User: The target is an EfeO-type cupredoxin-like domain-containing protein from a Thermoleophilaceae bacterium, and the binder is an antibody Fv.

Target: MRRLLPVLWVVLAALAGCGGDDPPTRTVRVGAGEPVRVSGSEYTFDPGRIIVAGGPARLRVTLDNQGDLAHNIKVLDGDAEIGGLSSFPAGEERTTTVAVEPGRYRLVCTVADHEELGMEGELEVRP

Starting binder: VH: QVQLVQSGAEVKKPGSSVKVSCKASGGTFRSGSYSWVRQAPGQGLEWMGGINPRRGTTNYAQKFQGRVTITADESTSTAYMELSSLRSEDTAVYYCARLEAVDTSGGGRGKVVRLIWGQGTTVTVSS VL: QSALTQPASVSASPGQSITISCTGTSSDIGDDDFVSWYQQHPGKAPKLLIFDNSVRPSGVSHRFSGSKSGNTASLTISGLQAEDEADYYCSSITRGRKRVFGTGTKVTVL

What is the site like?

Reply: It is largely acidic. Numbering each chain sequentially, the target presents D113, E115, E116 and E120, with nonpolar patches at Y43, V111, A112 and L117. All structures and binding changes here are computed, not measured. Each candidate is compared with the reference, the best design so far.

User: How do heavy R30→Q and light D31→N change affinity?

Reply: They probably leave it about unchanged. Neither original residue has a steady contact, and light N31 only grazes target S87. Heavy R109 loses its salt bridge to target D68 at no apparent cost. The reference stays.

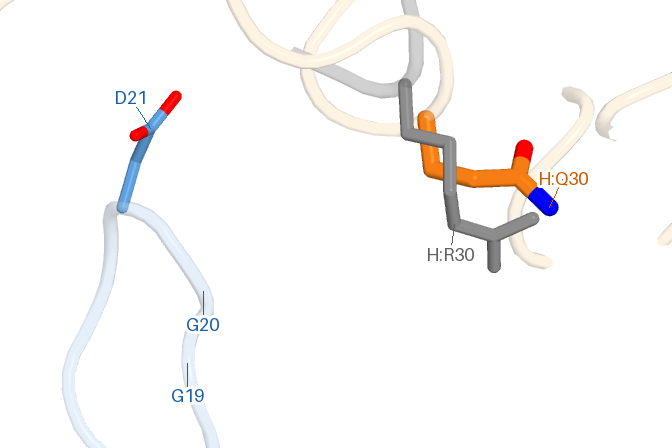
Heavy R30→Q near target G19, G20 and D21, with the old side chain gray, the new one orange and target residues blue. Dashes in these pictures mark polar contacts in a single prediction; the text goes by what most predictions agree on, which may be fewer bonds.

User: Could heavy L99→G with light S36→Q boost binding?

Reply: No, predicted binding falls sharply, with no reliable pose. Heavy L99 rests against target D113, E116 and L117, so glycine may leave a cavity. Light S36 only brushes D113, though the larger glutamine could also contribute.

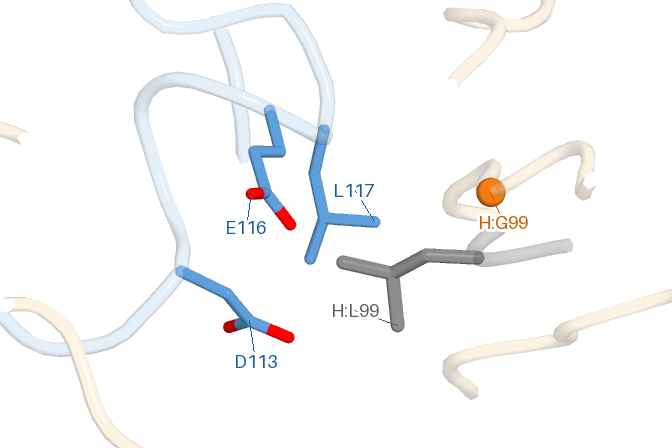
Heavy L99→G with target D113, E116 and L117.

User: Classify heavy L99→Q with light G96→R.

Reply: Strongly affinity-reducing in the prediction, and the binder cannot be placed confidently. Light G96 has no steady contact to lose. Glutamine keeps bulk at heavy 99 but is polar, which may suit target L117 poorly.

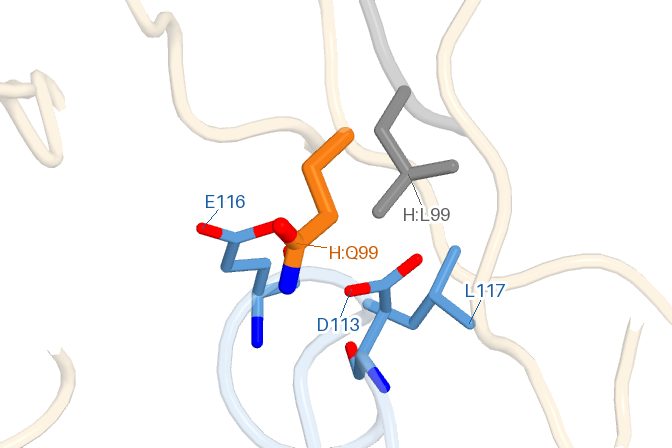
Heavy L99→Q laid onto the reference pose, with target D113, E116 and L117.

User: Is the effect of heavy R54→F with light D32→H positive, negative or null?

Reply: Predicted to be very negative, leaving the pose uncertain. Heavy R54 skims target D22 and G118, while light D32 hydrogen-bonds to S87. Losing either a positive charge near an acid or that bond could matter.

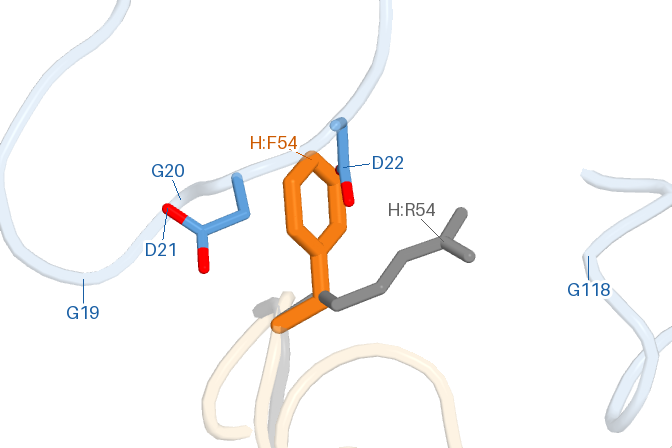
Heavy R54→F laid onto the reference pose, with target D21, D22 and G118.

User: Briefly, what follows from heavy S33→G with light D32→T, F34→I and D52→Q?

Reply: A steep predicted decline, without a dependable pose. Heavy S33 hydrogen-bonds to the backbone of target E116. Light D32 and D52 bond to S87 and H114, and light F34 covers V111 and A112. With all these disturbed, no single change can be blamed.

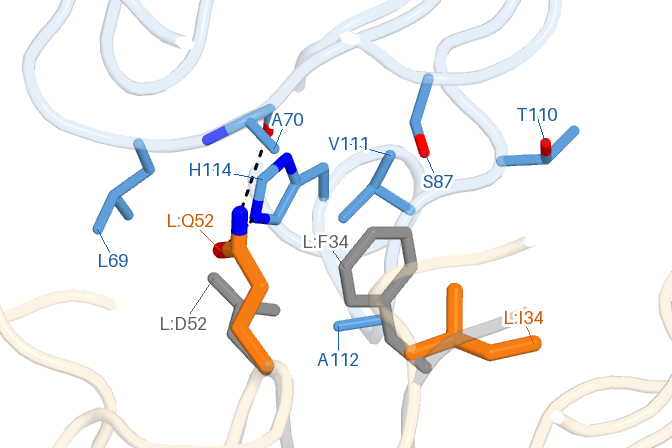
Light D52→Q and F34→I with target V111, A112 and H114.

User: Consider heavy R30→Y, R55→N, E100→D and V113→G. Do they raise, lower or preserve binding?

Reply: They lower predicted binding greatly, and no clear pose emerges. Asparagine cannot replace heavy R55's salt bridges to target E120 and E122, and glycine removes heavy V113's packing against Y43 and L117. Heavy R30 and E100 have little contact to lose.

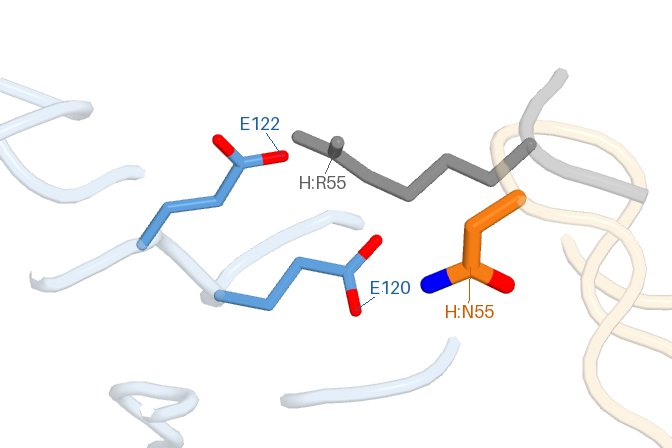
Heavy R55→N with target E120 and E122.

User: How does heavy S33→D alone change affinity?

Reply: It probably lowers it drastically, with no trustworthy pose. The serine sits against target E116 and bonds to its backbone. Aspartate puts a negative charge beside that glutamate, so repulsion is a plausible cause.

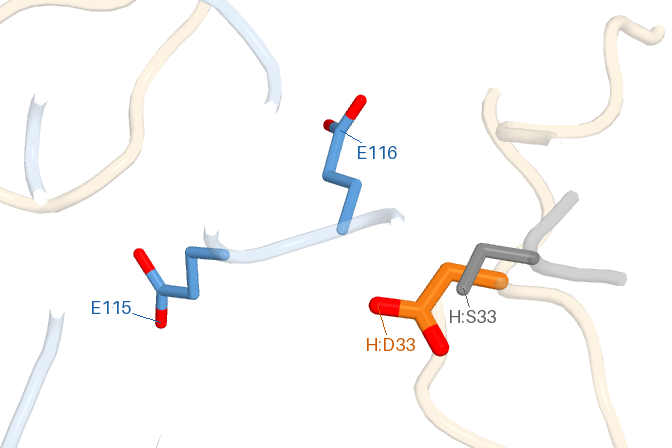
Heavy S33→D laid onto the reference pose, with target E115 and E116.

User: Could heavy A101→L with light F34→Y, D52→T and R97→K boost binding?

Reply: No, binding likely stays level, although the pose shifts. Heavy L101 still meets target Y43, and light Y34 still covers V111 and A112. Light T52 trades the H114 bond for packing on A112. Light K97 pairs with E116, whereas arginine reaches D79, E115 and L76. These substitutes seem tolerated together, but the starting design remains the reference.

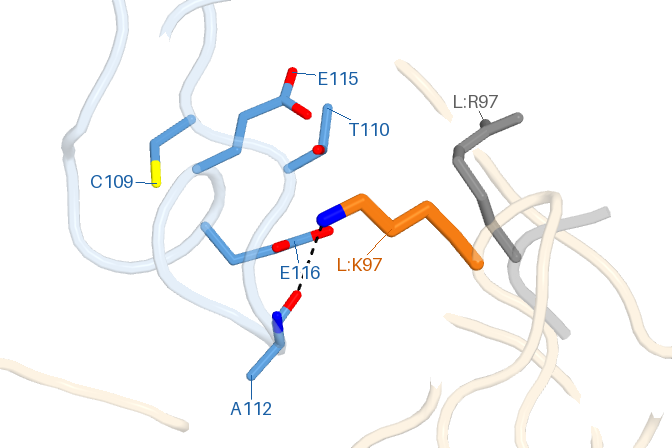
Light R97→K near target E115 and E116, with the old binder laid onto the new pose.

User: Classify heavy R55→K and K111→H with light D32→M and R97→Y.

Reply: Predicted to be severely affinity-reducing, with the pose unresolved. Tyrosine cannot keep light R97's salt bridges to target D79 and E115, and methionine gives up light D32's bond to S87. Heavy K55 stays positive but has less reach toward E120 and E122, while heavy K111 only grazes E42 and Y43. Their shares cannot be separated.

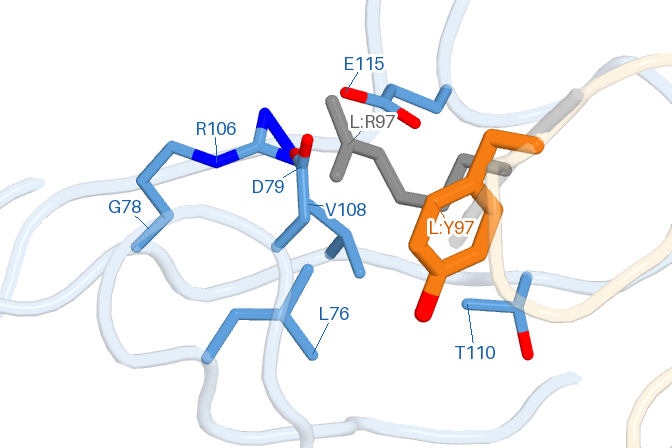
Light R97→Y with target L76, D79, R106 and E115.

User: Is the effect of heavy D103→P with G110→R positive, negative or null?

Reply: Positive, by prediction. Neither original residue has a steady contact. Heavy R110 now forms salt bridges with target E42 and D68 and bonds to the Q66 backbone, while heavy R109 releases D68. Heavy P103 brushes D21, and may help by removing an acid near it or stiffening the loop. Both changes enter the reference.

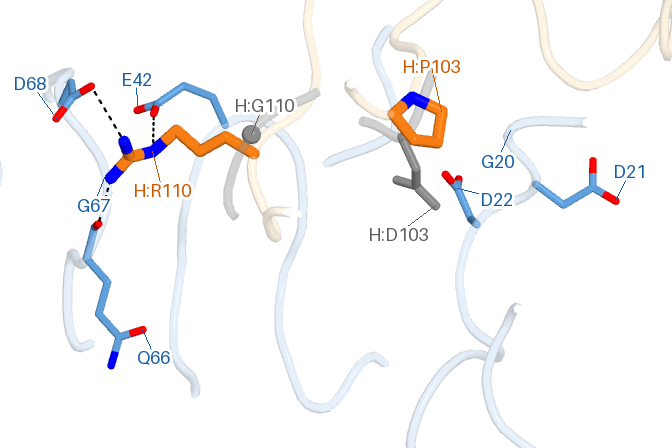
Heavy G110→R and D103→P with target D21, E42, Q66 and D68, the old binder laid onto the new pose.

User: What does light F34→L do?

Reply: Improvement, as modelled. Phenylalanine lies against target L69, V111 and A112; leucine keeps L69 and A112 and exchanges V111 for H114. The smaller nonpolar side chain may fit better, though some contacts elsewhere disappear. This candidate becomes the reference.

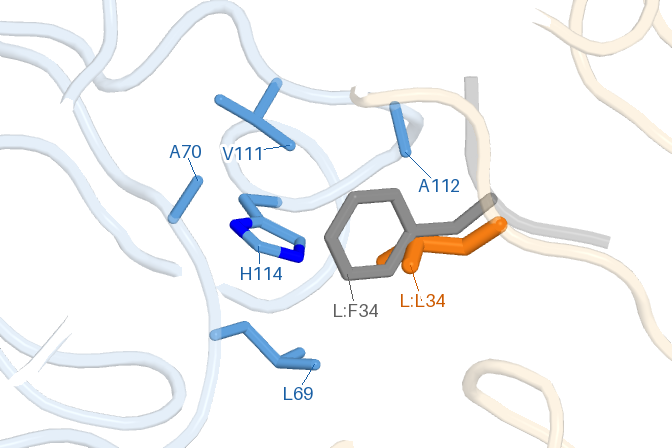
Light F34→L with target L69, V111, A112 and H114.

User: Consider heavy S33→A, R55→F and R110→L with light L34→N. What happens to binding?

Reply: It is predicted to rise, and the pose shifts. In the reference, heavy R55 now lies against target R106, a like charge. Phenylalanine removes that repulsion and settles on G118 and E120, while heavy T57 gains packing on R106 and a hydrogen bond to E120. That may outweigh the losses: heavy A33 gives up the E116 backbone bond, heavy L110 drops the salt bridges, and light N34 keeps only A112. The changes carry forward together, with none individually credited.

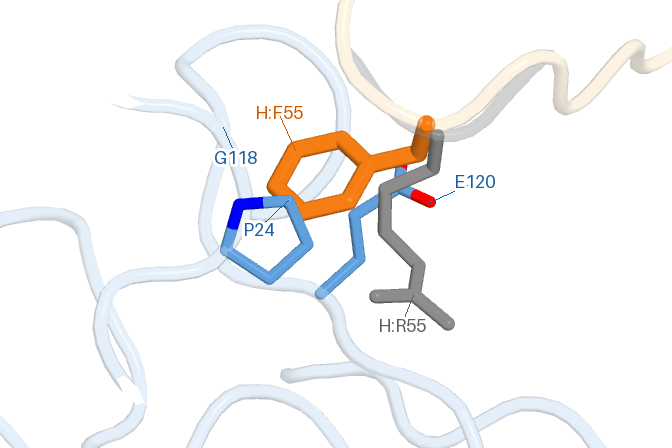
Heavy R55→F with target G118 and E120, the old binder laid onto the new pose.

User: How do heavy F55→R and light I93→K change affinity?

Reply: They probably lower it a great deal. Heavy R55 pairs with target E120 and E122, but heavy T57 loses its hold on R106 and E120. Light K93 replaces isoleucine's packing on D113 and E116 with salt bridges to E115 and E116. Here, added charge pairs seem a poor substitute for close packing.

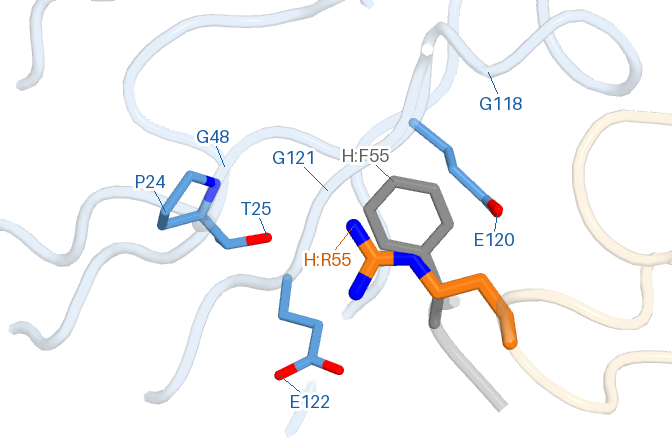
Heavy F55→R with target G118, E120 and E122.

User: Could heavy F55→N and T57→S with light D32→Y and R99→K boost binding?

Reply: No, they likely reduce it, and the pose moves. Heavy N55 and S57 make only glancing contact around target R106, losing the grip on E120. Light Y32 leans on A70 and S87 without aspartate's hydrogen bonds, and light K99 keeps the salt bridge to D113 but loses E116.

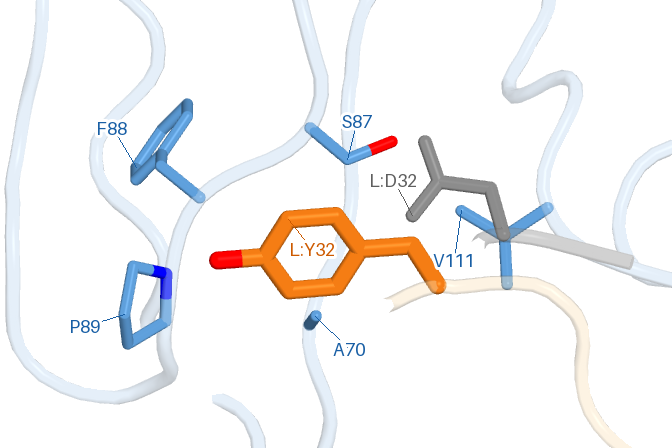
Light D32→Y with target A70, S87 and V111.

User: Classify heavy A33→S and L99→N with light D32→G and R97→S.

Reply: Markedly affinity-reducing in the model, with no credible pose. Heavy S33 restores a residue that earlier references tolerate. The likelier costs are heavy L99's packing on target E116 and L117, light D32's bond to S87, and light R97's salt bridges to D79 and E115.

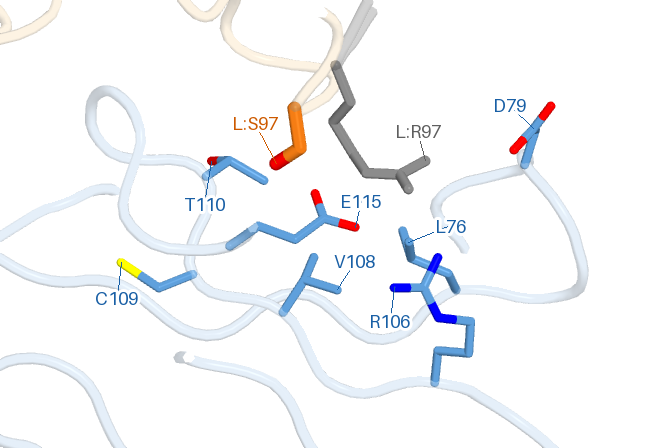
Light R97→S laid onto the reference pose, with target L76, D79 and E115.

User: Is the effect of heavy L110→R with V112→T positive, negative or null?

Reply: Negative, in the prediction. Heavy L110, V112 and the new T112 all lack steady contacts. Heavy R110 regains a salt bridge to target D68, while light K98 loses one to D79. This exchange does not clearly explain the decline.

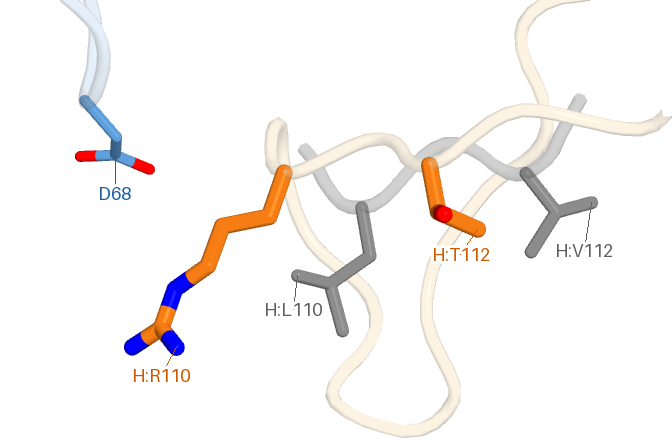
Heavy L110→R and V112→T with target D68.

User: Which design is best overall, and what does this target want?

Reply: The best carries heavy S33→A, R55→F, D103→P and G110→L with light F34→N. Its predicted binding is far better than the start's, and its interface is modelled confidently.

Final design: VH: QVQLVQSGAEVKKPGSSVKVSCKASGGTFRSGAYSWVRQAPGQGLEWMGGINPRFGTTNYAQKFQGRVTITADESTSTAYMELSSLRSEDTAVYYCARLEAVPTSGGGRLKVVRLIWGQGTTVTVSS VL: QSALTQPASVSASPGQSITISCTGTSSDIGDDDNVSWYQQHPGKAPKLLIFDNSVRPSGVSHRFSGSKSGNTASLTISGLQAEDEADYYCSSITRGRKRVFGTGTKVTVL

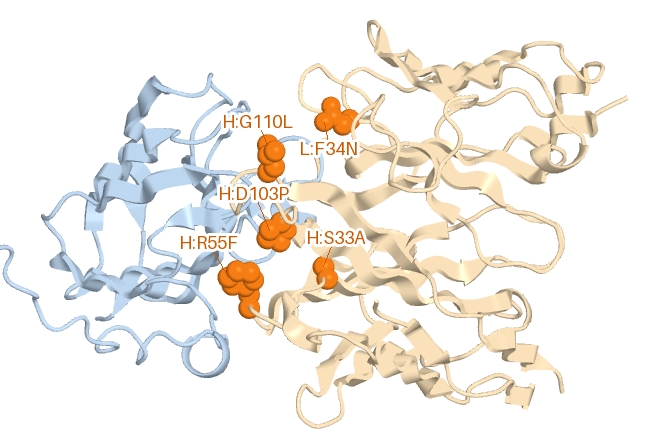
The whole final complex, with the target pale blue, the binder pale orange and side chains that differ from the start as orange spheres.

The predictions favor nonpolar packing bordered by well-placed charges. Heavy L99 and V113 cover target L117, heavy A101 meets Y43, and light I93 lies against D113 and E116. Aromatic heavy F55 and hydrogen-bonding T57 hold the E120 region. Light R97, K98 and R99 supply positive charge to D79, D113, E115 and E116. Light D32 bonds to S87, and light 34 suits a side chain smaller than phenylalanine, with leucine the only isolated gain.

They disfavor an acid at heavy 33, where a small neutral residue fits. Candidates replacing heavy L99 or light D32 all fare worse, though always alongside other changes. Even on this acidic surface, extra salt bridges do not guarantee better predicted binding, especially when they displace packing.